Q: The target is a transcriptional regulator from Comamonadaceae, and the sequence may be only one domain of it: MNTPHRAQPLDQVAYAIEIVGGAAALARSLNVTTQAVCFWRDGKRRLPESLGARIESATGGRVTRQSLWPDTWKEVWPELIPGTDKHPPALDQKAQAAIKNEVVEAAHA
The binder is a 114-residue nanobody, and this starting sequence is the first baseline: QVQLQESGGGLVQAGGSLRLSCAASGSISSNNPMGWYRQAPGKQREFVAISQNGITNYAGSVKGRFTISRDNAKNTVYLQMNSLEPEDTAVYYCNVFKRRTLYWGQGTQVTVSA

This is the structural model for those sequences.
């Protein structure tokens, strides 16, 4: 496939716009232009993953990094995968903590 | 054109449980966010819970007590409400976001007596 898929996540950006009260309001929250927000909504520009946490915060958690990138969020933010570090088996708890720290640093680097 | 019908509201004593349902008409996929909001008398409508693509999120005041679930085959979202408190008394609204439009139900009353 030589044609890239439309910039995901069109519906999620439109939803974020609705939640915060307009494209201009979201643009102010993100410190970007209103035109950029509209381009992301309309699929004319790919939404950078670096804005994911800020959109999540601006929408009070109603739009999440997982909902913005449903196919790839686990690779970008493995620390958000449920159950990987909250309730490890008691036998493995020490080893899980060490592995978690290394994965989190790699994901943020 | 989406129509939403909430049900399951009622009167319950503090500490009790209720389960709300919201059935949507029309074609809804897991990509369409479905959520619950509530409005107490004299207050603004506030977010309660959302479900989208198997991912859920909650308002802090209900986290750990309320659980949203979803049956995509039936176009229905549920809100299991446990450990209810008088402060949970409100009209509960379901919504769905589809094709850049937010559709709302008419609401169902939940009353929690002390």
């Amino acid at each position: 496939m030589n044609t890239p898929h439309r910039a995901q996540p069109l519906d999620q950006v439109a939803y974020a716009i609705e939640i915060v009260g307009g494209a201009a309001a979201l643009a102010r929250s993100l410190n970007v232009t209103t035109q950029a927000v509209c381009f992301w909504r309309d699929g004319k520009r790919r939404l950078p993953e670096s804005l994911g946490a800020r959109i999540e915060s601006a929408t009070g958690g109603r739009v999440t990094r997982q909902s913005l990138w449903p196919d790839t969020w686990k690779e970008v933010w493995p620390e958000l995968i449920p159950g990987t570090d909250k309730h490890p088996p008691a036998l493995d708890q020490k080893a899980q903590a060490a592995i978690k720290n290394e994965v989190v640093e790699a994901a943020h680097a | 054109q989406v129509q939403l019908q909430e049900s399951g509201g009622g009167l319950v004593q503090a500490g009790g449980s209720l389960r709300l349902s919201c059935a949507a008409s029309g074609s809804i996929s897991s990509n369409n966010p479905m959520g619950w909001y509530r409005q107490a008398p004299g207050k603004q409508r506030e977010f309660v819970a959302i479900s989208q693509n198997g991912i859920t999120n909650y308002a802090g005041s209900v986290k750990g007590r309320f659980t949203i679930s979803r049956d995509n085959a039936k176009n229905t979202v549920y809100l299991q409400m446990n450990s209810l408190e008088p402060e949970d008394t409100a009209v509960y609204y379901c919504n769905v976001f589809k094709r850049r439009t937010l559709y709302w139900g008419q609401g169902t009353q939940v009353t929690v007596s002390a």
Where do the two meet?

A: Numbering runs sequentially along each chain. The target offers a helical face with Asp11, Gln12, Ala14, Tyr15 and Glu18, plus a loop around Gly61, Arg62 and Thr64 that leads to Gln66 and Ser67. In the binder's CDR3, Phe97 lies against target Ala14, Tyr15 and Glu18, Leu102 covers Glu18, and Arg100 pairs with Asp42. Pro33 in CDR1 touches Tyr15. In CDR2, Ile50 contacts Tyr15 and Arg62, Gln52 hydrogen-bonds to Gln12, Ile55 rests on Gln66, and Asn57 hydrogen-bonds to the backbone of Gly61. Framework residues Tyr37 and Phe47 both meet Arg62. All of this, and every effect discussed below, comes from computer-predicted structures judged at the interface, not from measurements.

Q: Take a triple variant first: P33F, N57M and R100F. What happens?

A: In the baseline, Pro33 touches target Tyr15 and Asn57 holds Gly61. Arg100 reaches Ala14, the backbone of Arg41 and Asp42, though its charge also sits near that of Arg41. The combination is predicted to be strongly damaging, so the baseline stands. The model no longer places the binder reliably, leaving no new contacts to read. Two polar side chains give way to greasy ones, a plausible cost, but the three effects can't be separated.

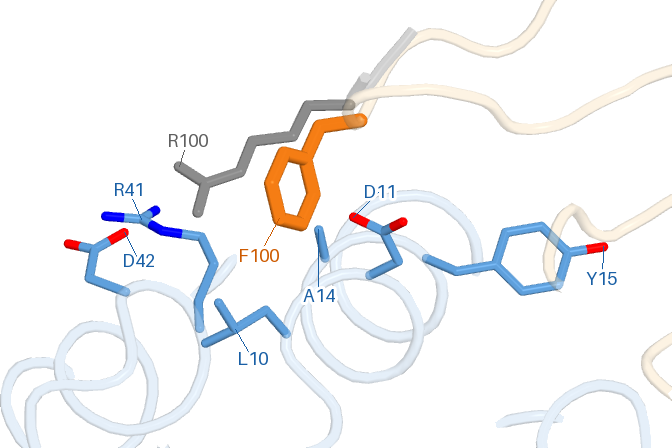
Close-up of R100F, with the variant laid onto the earlier design's pose: old side chain gray, new one orange, and target residues including Ala14, Arg41 and Asp42 blue. These views use one predicted model apiece and draw its polar contacts as dashes; some don't hold up in repeat predictions, and the text doesn't count them.

Q: What about N53Q in CDR2 together with R99N in CDR3?

A: Neither old residue has a steady contact with the target. The pair is predicted to be advantageous, and both substitutions are carried into the new baseline. Gln53 now hydrogen-bonds to target Gln8, and neighbouring Gln52 gains a hydrogen bond to the backbone of Arg62. The longer side chain at 53 probably helps it reach Gln8. Asn99 still touches nothing steadily, so its share is unknown.

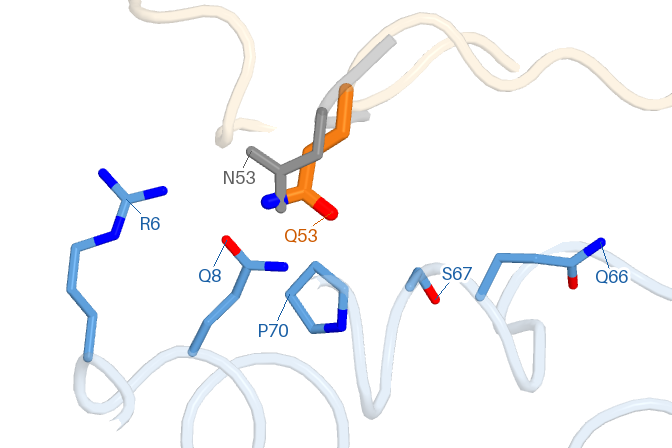
Close-up of N53Q, with target residues including Gln8, Gln66 and Ser67.

Q: Next is a single substitution, F97V. What does Phe97 do, and can valine replace it?

A: Phe97 lies in CDR3 against target Ala14, Tyr15 and Glu18. Replacing it with valine is predicted to be strongly damaging; the baseline is unchanged. The binder's placement becomes unreliable. Valine is smaller and has no aromatic ring, so it likely covers this patch poorly.

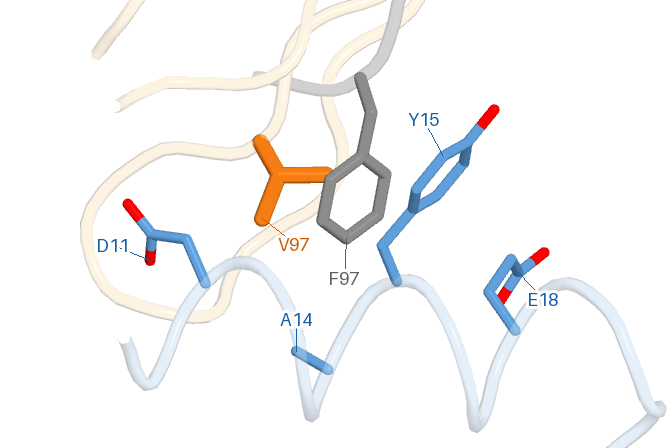
Close-up of F97V, with target residues Asp11, Ala14, Tyr15 and Glu18.

Q: Now I55Y, K98R and T101N together?

A: Of the three, only Ile55 has a steady contact, against target Gln66. The modelled interface deteriorates, and none of the three is kept. Tyr55 does find new partners, hydrogen-bonding to the backbone of Gly61 and resting on Thr64, but Asn57 loses its packing against Gly61. Perhaps the bulky tyrosine crowds its neighbour. Arg98 and Asn101 make no steady contact.

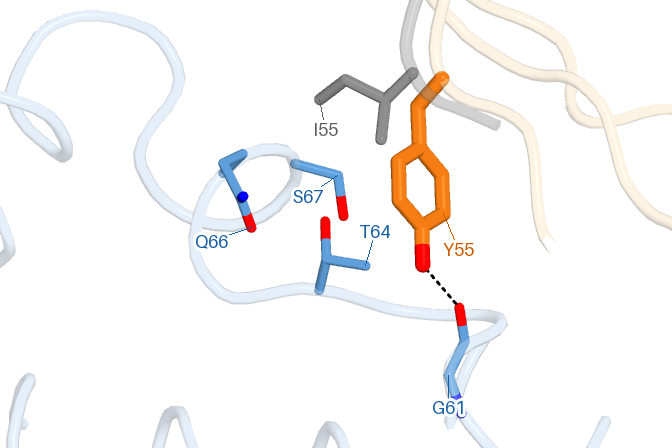
Close-up of I55Y, with target residues Gly61, Thr64, Gln66 and Ser67.

Q: Back to position 97 with F97I. Does a larger aliphatic side chain serve?

A: The residue being replaced is again the phenylalanine that covers target Ala14, Tyr15 and Glu18. Isoleucine there is predicted to be strongly damaging, and Phe97 stays. Once more the model loses a dependable placement. Isoleucine is bigger than valine but still lacks a ring, which suggests that greasiness alone is not enough here.

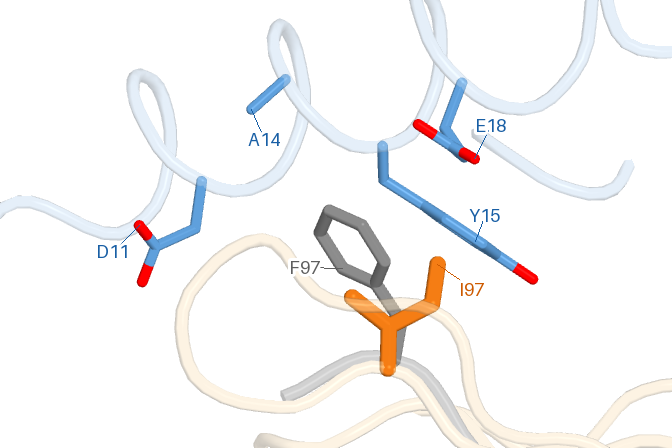
Close-up of F97I, with the variant laid onto the earlier design's pose and target residues Asp11, Ala14, Tyr15 and Glu18.

Q: And L102F, which adds a ring at the far end of CDR3?

A: Leu102 sits against target Glu18. With phenylalanine the modelled interface deteriorates, so leucine remains. Phe102 touches both Tyr15 and Glu18, yet Ile50 gives up its contact with Tyr15. The larger ring may be competing for space that Ile50 was using.

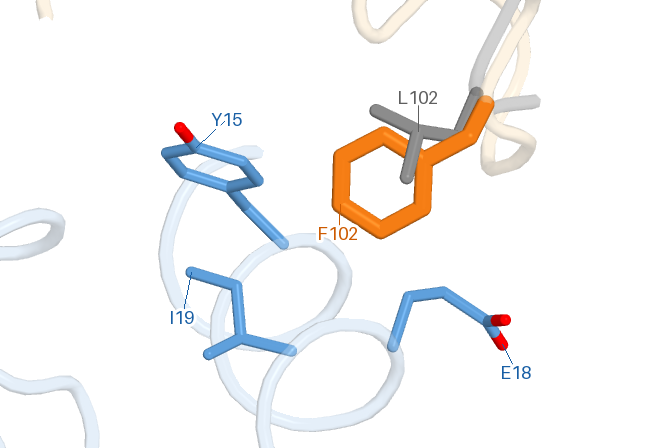
Close-up of L102F, with target residues Tyr15, Glu18 and Ile19.

Q: How does the pair N57D and F97Y fare?

A: Asn57 hydrogen-bonds to the backbone of target Gly61 and packs on it, while Phe97 covers Ala14, Tyr15 and Glu18. The pair is predicted to be strongly damaging, and the baseline holds. No trustworthy contacts remain to compare. Asp57 brings a negative charge and Tyr97 a polar hydroxyl; either could be unwelcome, and this variant can't say which matters.

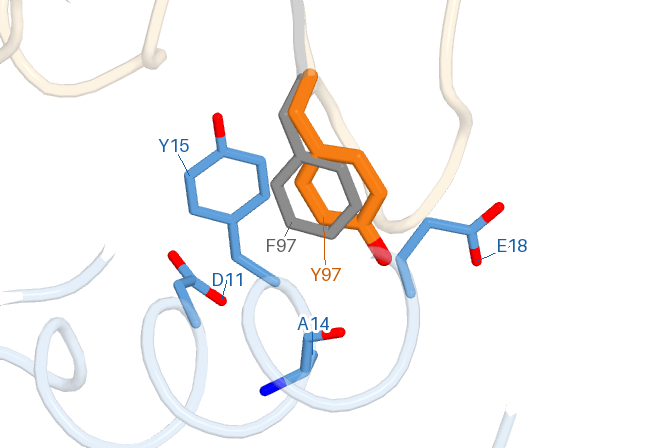
Close-up of F97Y, with the variant laid onto the earlier design's pose and target residues Asp11, Ala14, Tyr15 and Glu18.

Q: What if CDR3 changes at two points, F97L and R100I?

A: Phe97 has the same three neighbours as before. In the current baseline, Arg100 forms a salt bridge with target Asp11, touches Ala14 and hydrogen-bonds to the backbone of Arg41, whose like charge is close by. The double substitution is predicted to be strongly damaging and is dropped. The binding pose is no longer reliable. The pair removes both an aromatic ring and a positive charge, a likely loss on two fronts, with the shares unknown.

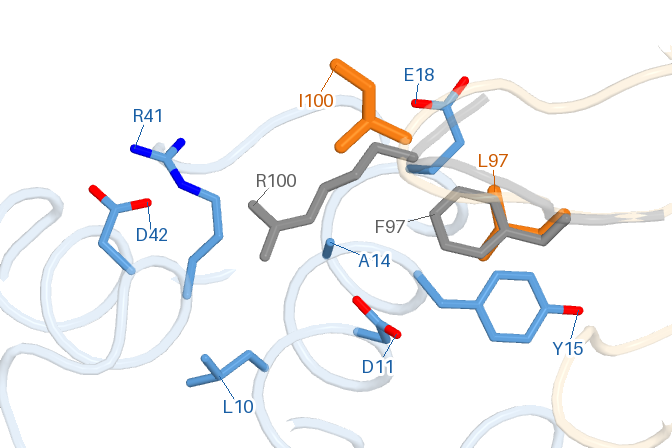
Close-up of F97L and R100I, with the variant laid onto the earlier design's pose and target residues including Asp11, Ala14, Tyr15 and Arg41.

Q: Consider N31R in CDR1 with L102K in CDR3. Lysine would face Glu18; does that charge pairing pay?

A: Asn31 only grazes target Gln8, while Leu102 rests on Glu18. Together the substitutions are predicted to be strongly damaging, so neither is adopted. The model gives no dependable pose, and so no sign that Lys102 pairs with Glu18. Two added positive charges may suit this surface badly, but the contacts can't confirm it.

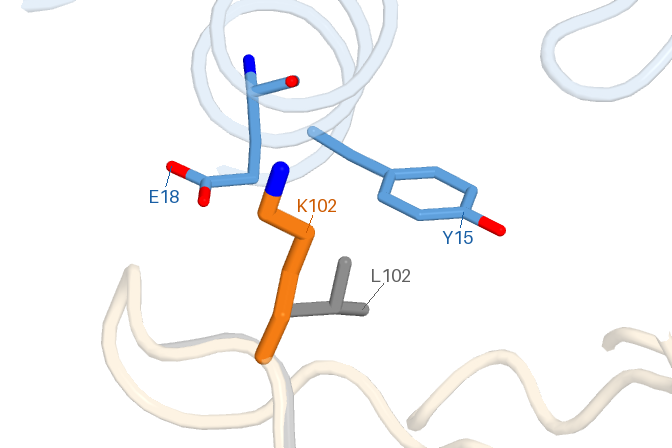
Close-up of L102K, with the variant laid onto the earlier design's pose and target residues Tyr15 and Glu18.

Q: Next, two glycines: P33G and Q53G?

A: Pro33 touches target Tyr15, and Gln53 hydrogen-bonds to Gln8. The pair is predicted to be strongly damaging, and the baseline keeps both residues. Its pose can't be trusted. Glycine has no side chain to fill either role, which probably explains much of the loss, though not how it divides.

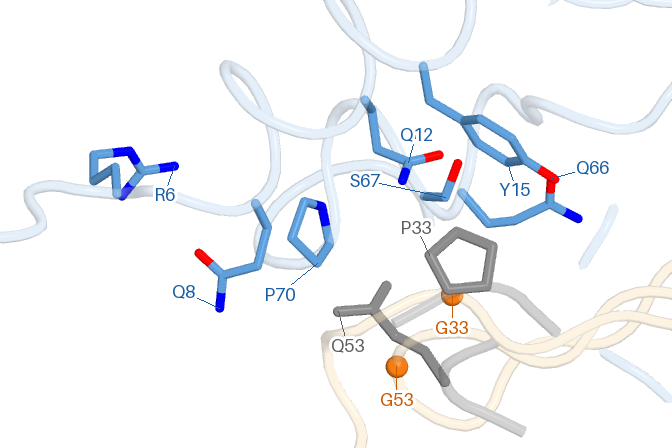
Close-up of P33G and Q53G, with target residues including Gln8, Tyr15 and Ser67.

Q: And P33E with I55V?

A: Here Pro33 again meets target Tyr15, and Ile55 meets Gln66. This variant too is predicted to be strongly damaging, leaving the baseline as it was. The placement is lost. Glu33 puts a charge where a compact, uncharged residue met an aromatic ring, so it is the likelier culprit, but I55V is not tested alone.

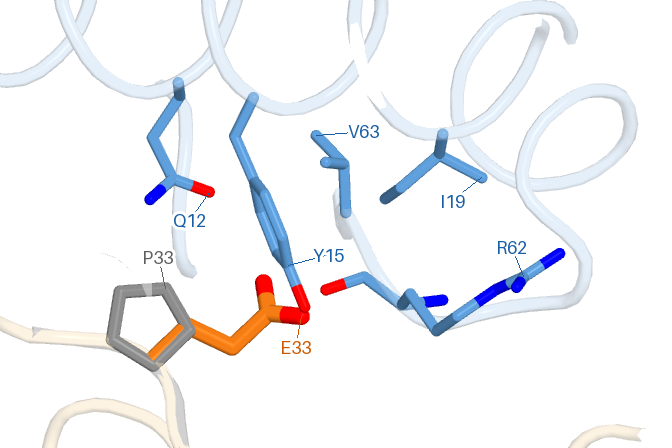
Close-up of P33E, with the variant laid onto the earlier design's pose and target residues including Gln12, Tyr15 and Arg62.

Q: What of I50T, I55F and F97I at once?

A: Ile50 touches target Tyr15 and Arg62, Ile55 touches Gln66, and Phe97 covers Ala14, Tyr15 and Glu18. The modelled interface deteriorates severely, and nothing is carried over. No reliable contacts survive. F97I is strongly damaging by itself, so it may account for the result; I50T and I55F remain unjudged.

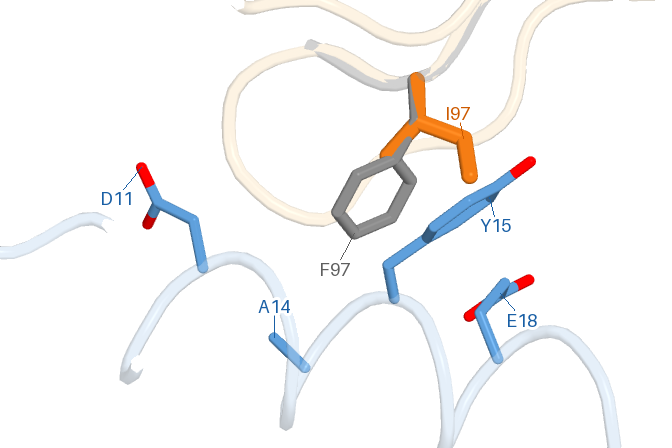
Close-up of F97I, with the variant laid onto the earlier design's pose and target residues Asp11, Ala14, Tyr15 and Glu18.

Q: R100A isolates the arginine. How much does it matter?

A: Arg100 has its salt bridge to target Asp11, its contact with Ala14 and its hydrogen bond to the backbone of Arg41, with Arg41's like charge nearby. The substitution is predicted to be damaging, though less so than losing Phe97, and the arginine stays. Ala100 has no steady contact. The short, uncharged side chain can't replace those interactions, which plausibly explains the drop.

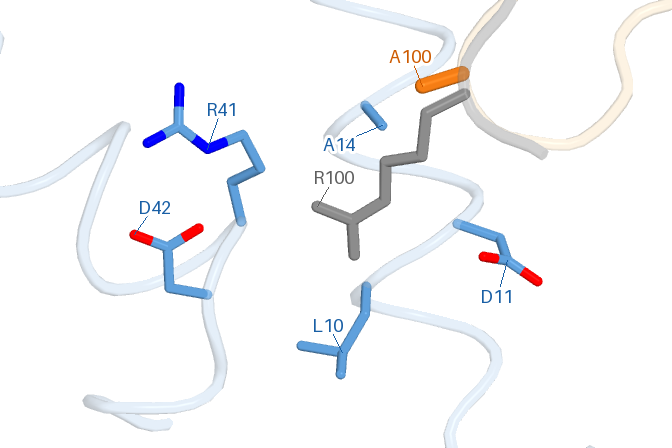
Close-up of R100A, with target residues including Asp11, Ala14, Arg41 and Asp42.

Q: Try P33K with I55A.

A: The old pair touches target Tyr15 through Pro33 and Gln66 through Ile55. The variant is predicted to be strongly damaging, and the baseline stands. The binder now docks differently: Lys33 forms a salt bridge with Glu79 and hydrogen-bonds to the backbone of Val76, while Ala55 lies against Pro88 and Pro89. The lysine's charge may favor this other site, but new contacts there don't make up for the original ones.

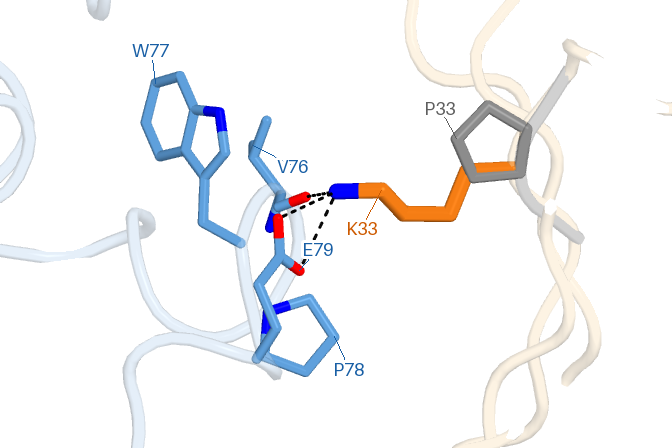
Close-up of P33K, with the old binder laid onto the new pose and target residues Val76, Trp77, Pro78 and Glu79.

Q: Q52N only shortens a CDR2 side chain. Does it change anything?

A: Gln52 hydrogen-bonds to target Gln12 and to the backbone of Arg62. Shortening it is predicted to be advantageous, and Asn52 joins the baseline. It keeps both hydrogen bonds, so the listed contacts don't explain the gain.

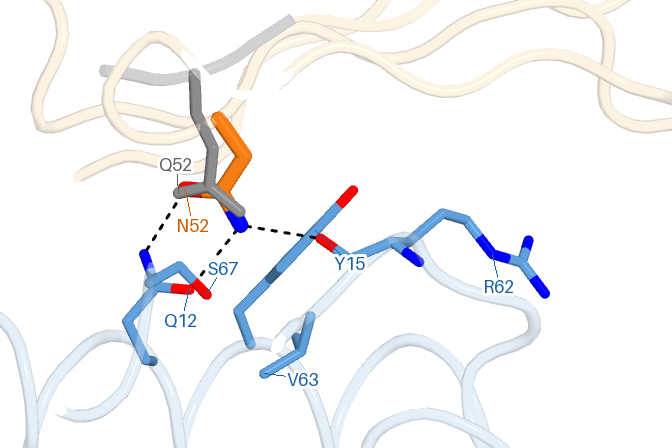
Close-up of Q52N, with target residues including Gln12, Arg62 and Ser67.

Q: And I55D with T56I?

A: Ile55 rests on target Gln66; Thr56 has no steady contact. The modelled interface deteriorates, and both old residues stay. Asp55 hydrogen-bonds to Thr64 but gives up Gln66, while Ile56 touches nothing steadily. One polar contact seems not to repay the lost apolar one, although T56I may contribute.

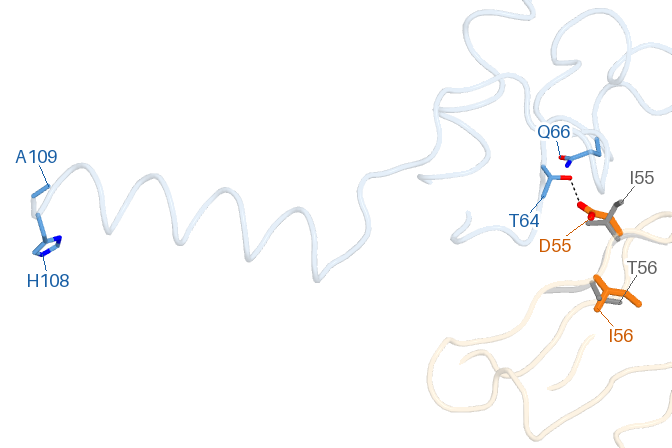
Close-up of I55D and T56I, with target residues Thr64, Gln66, His108 and Ala109.

Q: What if three CDR2 positions change together: N52Q, Q53N and I55T?

A: Asn52 holds target Gln12 and the backbone of Arg62, Gln53 now lies against Ser67, and Ile55 covers Gln66. The trio is predicted to be strongly damaging and is not kept. Gln52 merely brushes Gln12, Arg62 and Ser67, while Asn53 and Thr55 have no steady contacts. This stretch of CDR2 appears to lose its grip as a unit, so no single substitution can be blamed.

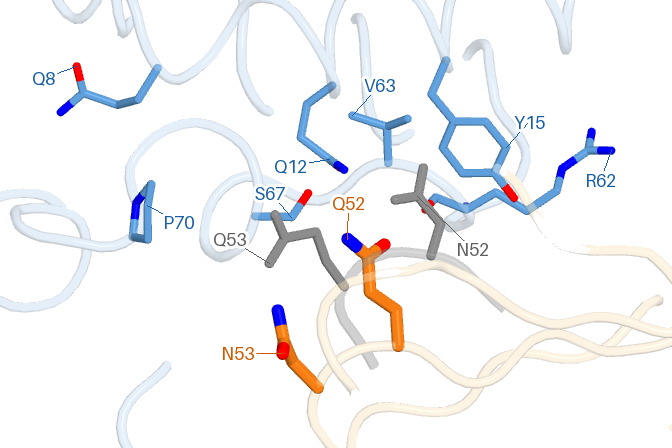
Close-up of N52Q and Q53N, with target residues including Gln12, Arg62 and Ser67.

Q: Now N31Q, Q53S and R100N, one substitution in each CDR?

A: Asn31 hydrogen-bonds to target Gln8, Gln53 lies against Ser67, and Arg100 has its salt bridge to Asp11 plus contacts at Ala14 and Arg41. The trio is predicted to be advantageous, and all three enter the baseline. Gln31 now hydrogen-bonds to Gln12 through its own backbone, Ser53 keeps the contact with Ser67, and Asn100 only skims Ala14. Losing the salt bridge would not suggest a gain. Relief from Arg41's like charge may offset it, but the contacts don't settle this or show which substitution helps.

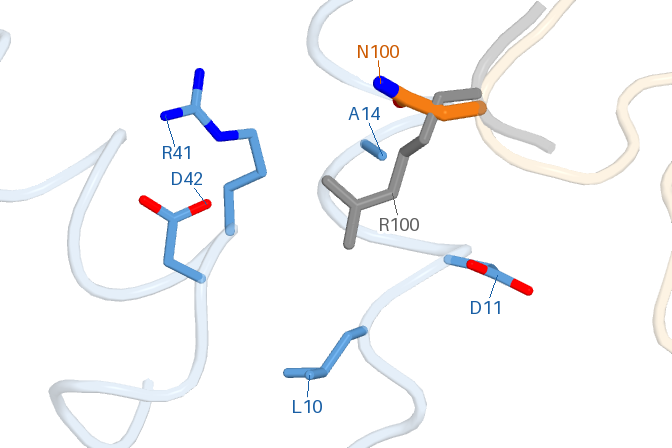
Close-up of R100N, with target residues including Asp11, Ala14, Arg41 and Asp42.

Q: Which design does that leave as the overall best?

A: The one carrying N31Q, Q52N, N53S, R99N and R100N relative to the start. Its interface is predicted with confidence and is much better than the starting one. Its sequence: QVQLQESGGGLVQAGGSLRLSCAASGSISSQNPMGWYRQAPGKQREFVAISNSGITNYAGSVKGRFTISRDNAKNTVYLQMNSLEPEDTAVYYCNVFKNNTLYWGQGTQVTVSA

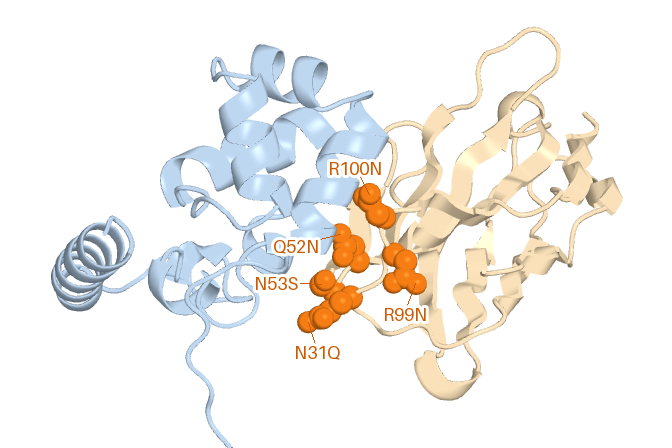
The whole final complex, target pale blue and binder pale orange, with the side chains that differ from the start shown as orange spheres.

Q: So what does this target want from a binder?

A: The predictions favor an apolar core ringed by well-placed polar contacts. The clearest requirement is phenylalanine at 97, against target Ala14, Tyr15 and Glu18: valine and isoleucine each fail alone, and leucine and tyrosine fail in combinations. Leucine suits 102, over Glu18; phenylalanine is worse there, and lysine fails alongside N31R.

Proline at 33, facing Tyr15, is best kept. Phenylalanine, glycine, glutamate and lysine all fail there, though always with partners. Isoleucine at 55, on Gln66, likewise outlasts six alternatives, none tested alone. Ile50 should probably stay too, on thinner evidence.

Around the loop, the predictions favor asparagine at 52 for Gln12 and the Arg62 backbone, and asparagine at 57 for the Gly61 backbone. Position 53 accepts glutamine, then serine, within winning combinations, while glycine and asparagine appear only in losing ones. Tyr37 and Phe47 hold Arg62 throughout but are never varied, so their importance is untested.

Position 100 calls for caution: alanine alone is worse than arginine, yet asparagine belongs to a winning trio. A salt bridge there seems dispensable in the right company. Above all, avoid trimming the ring at 97, and be wary of placing charge at 33 or 55.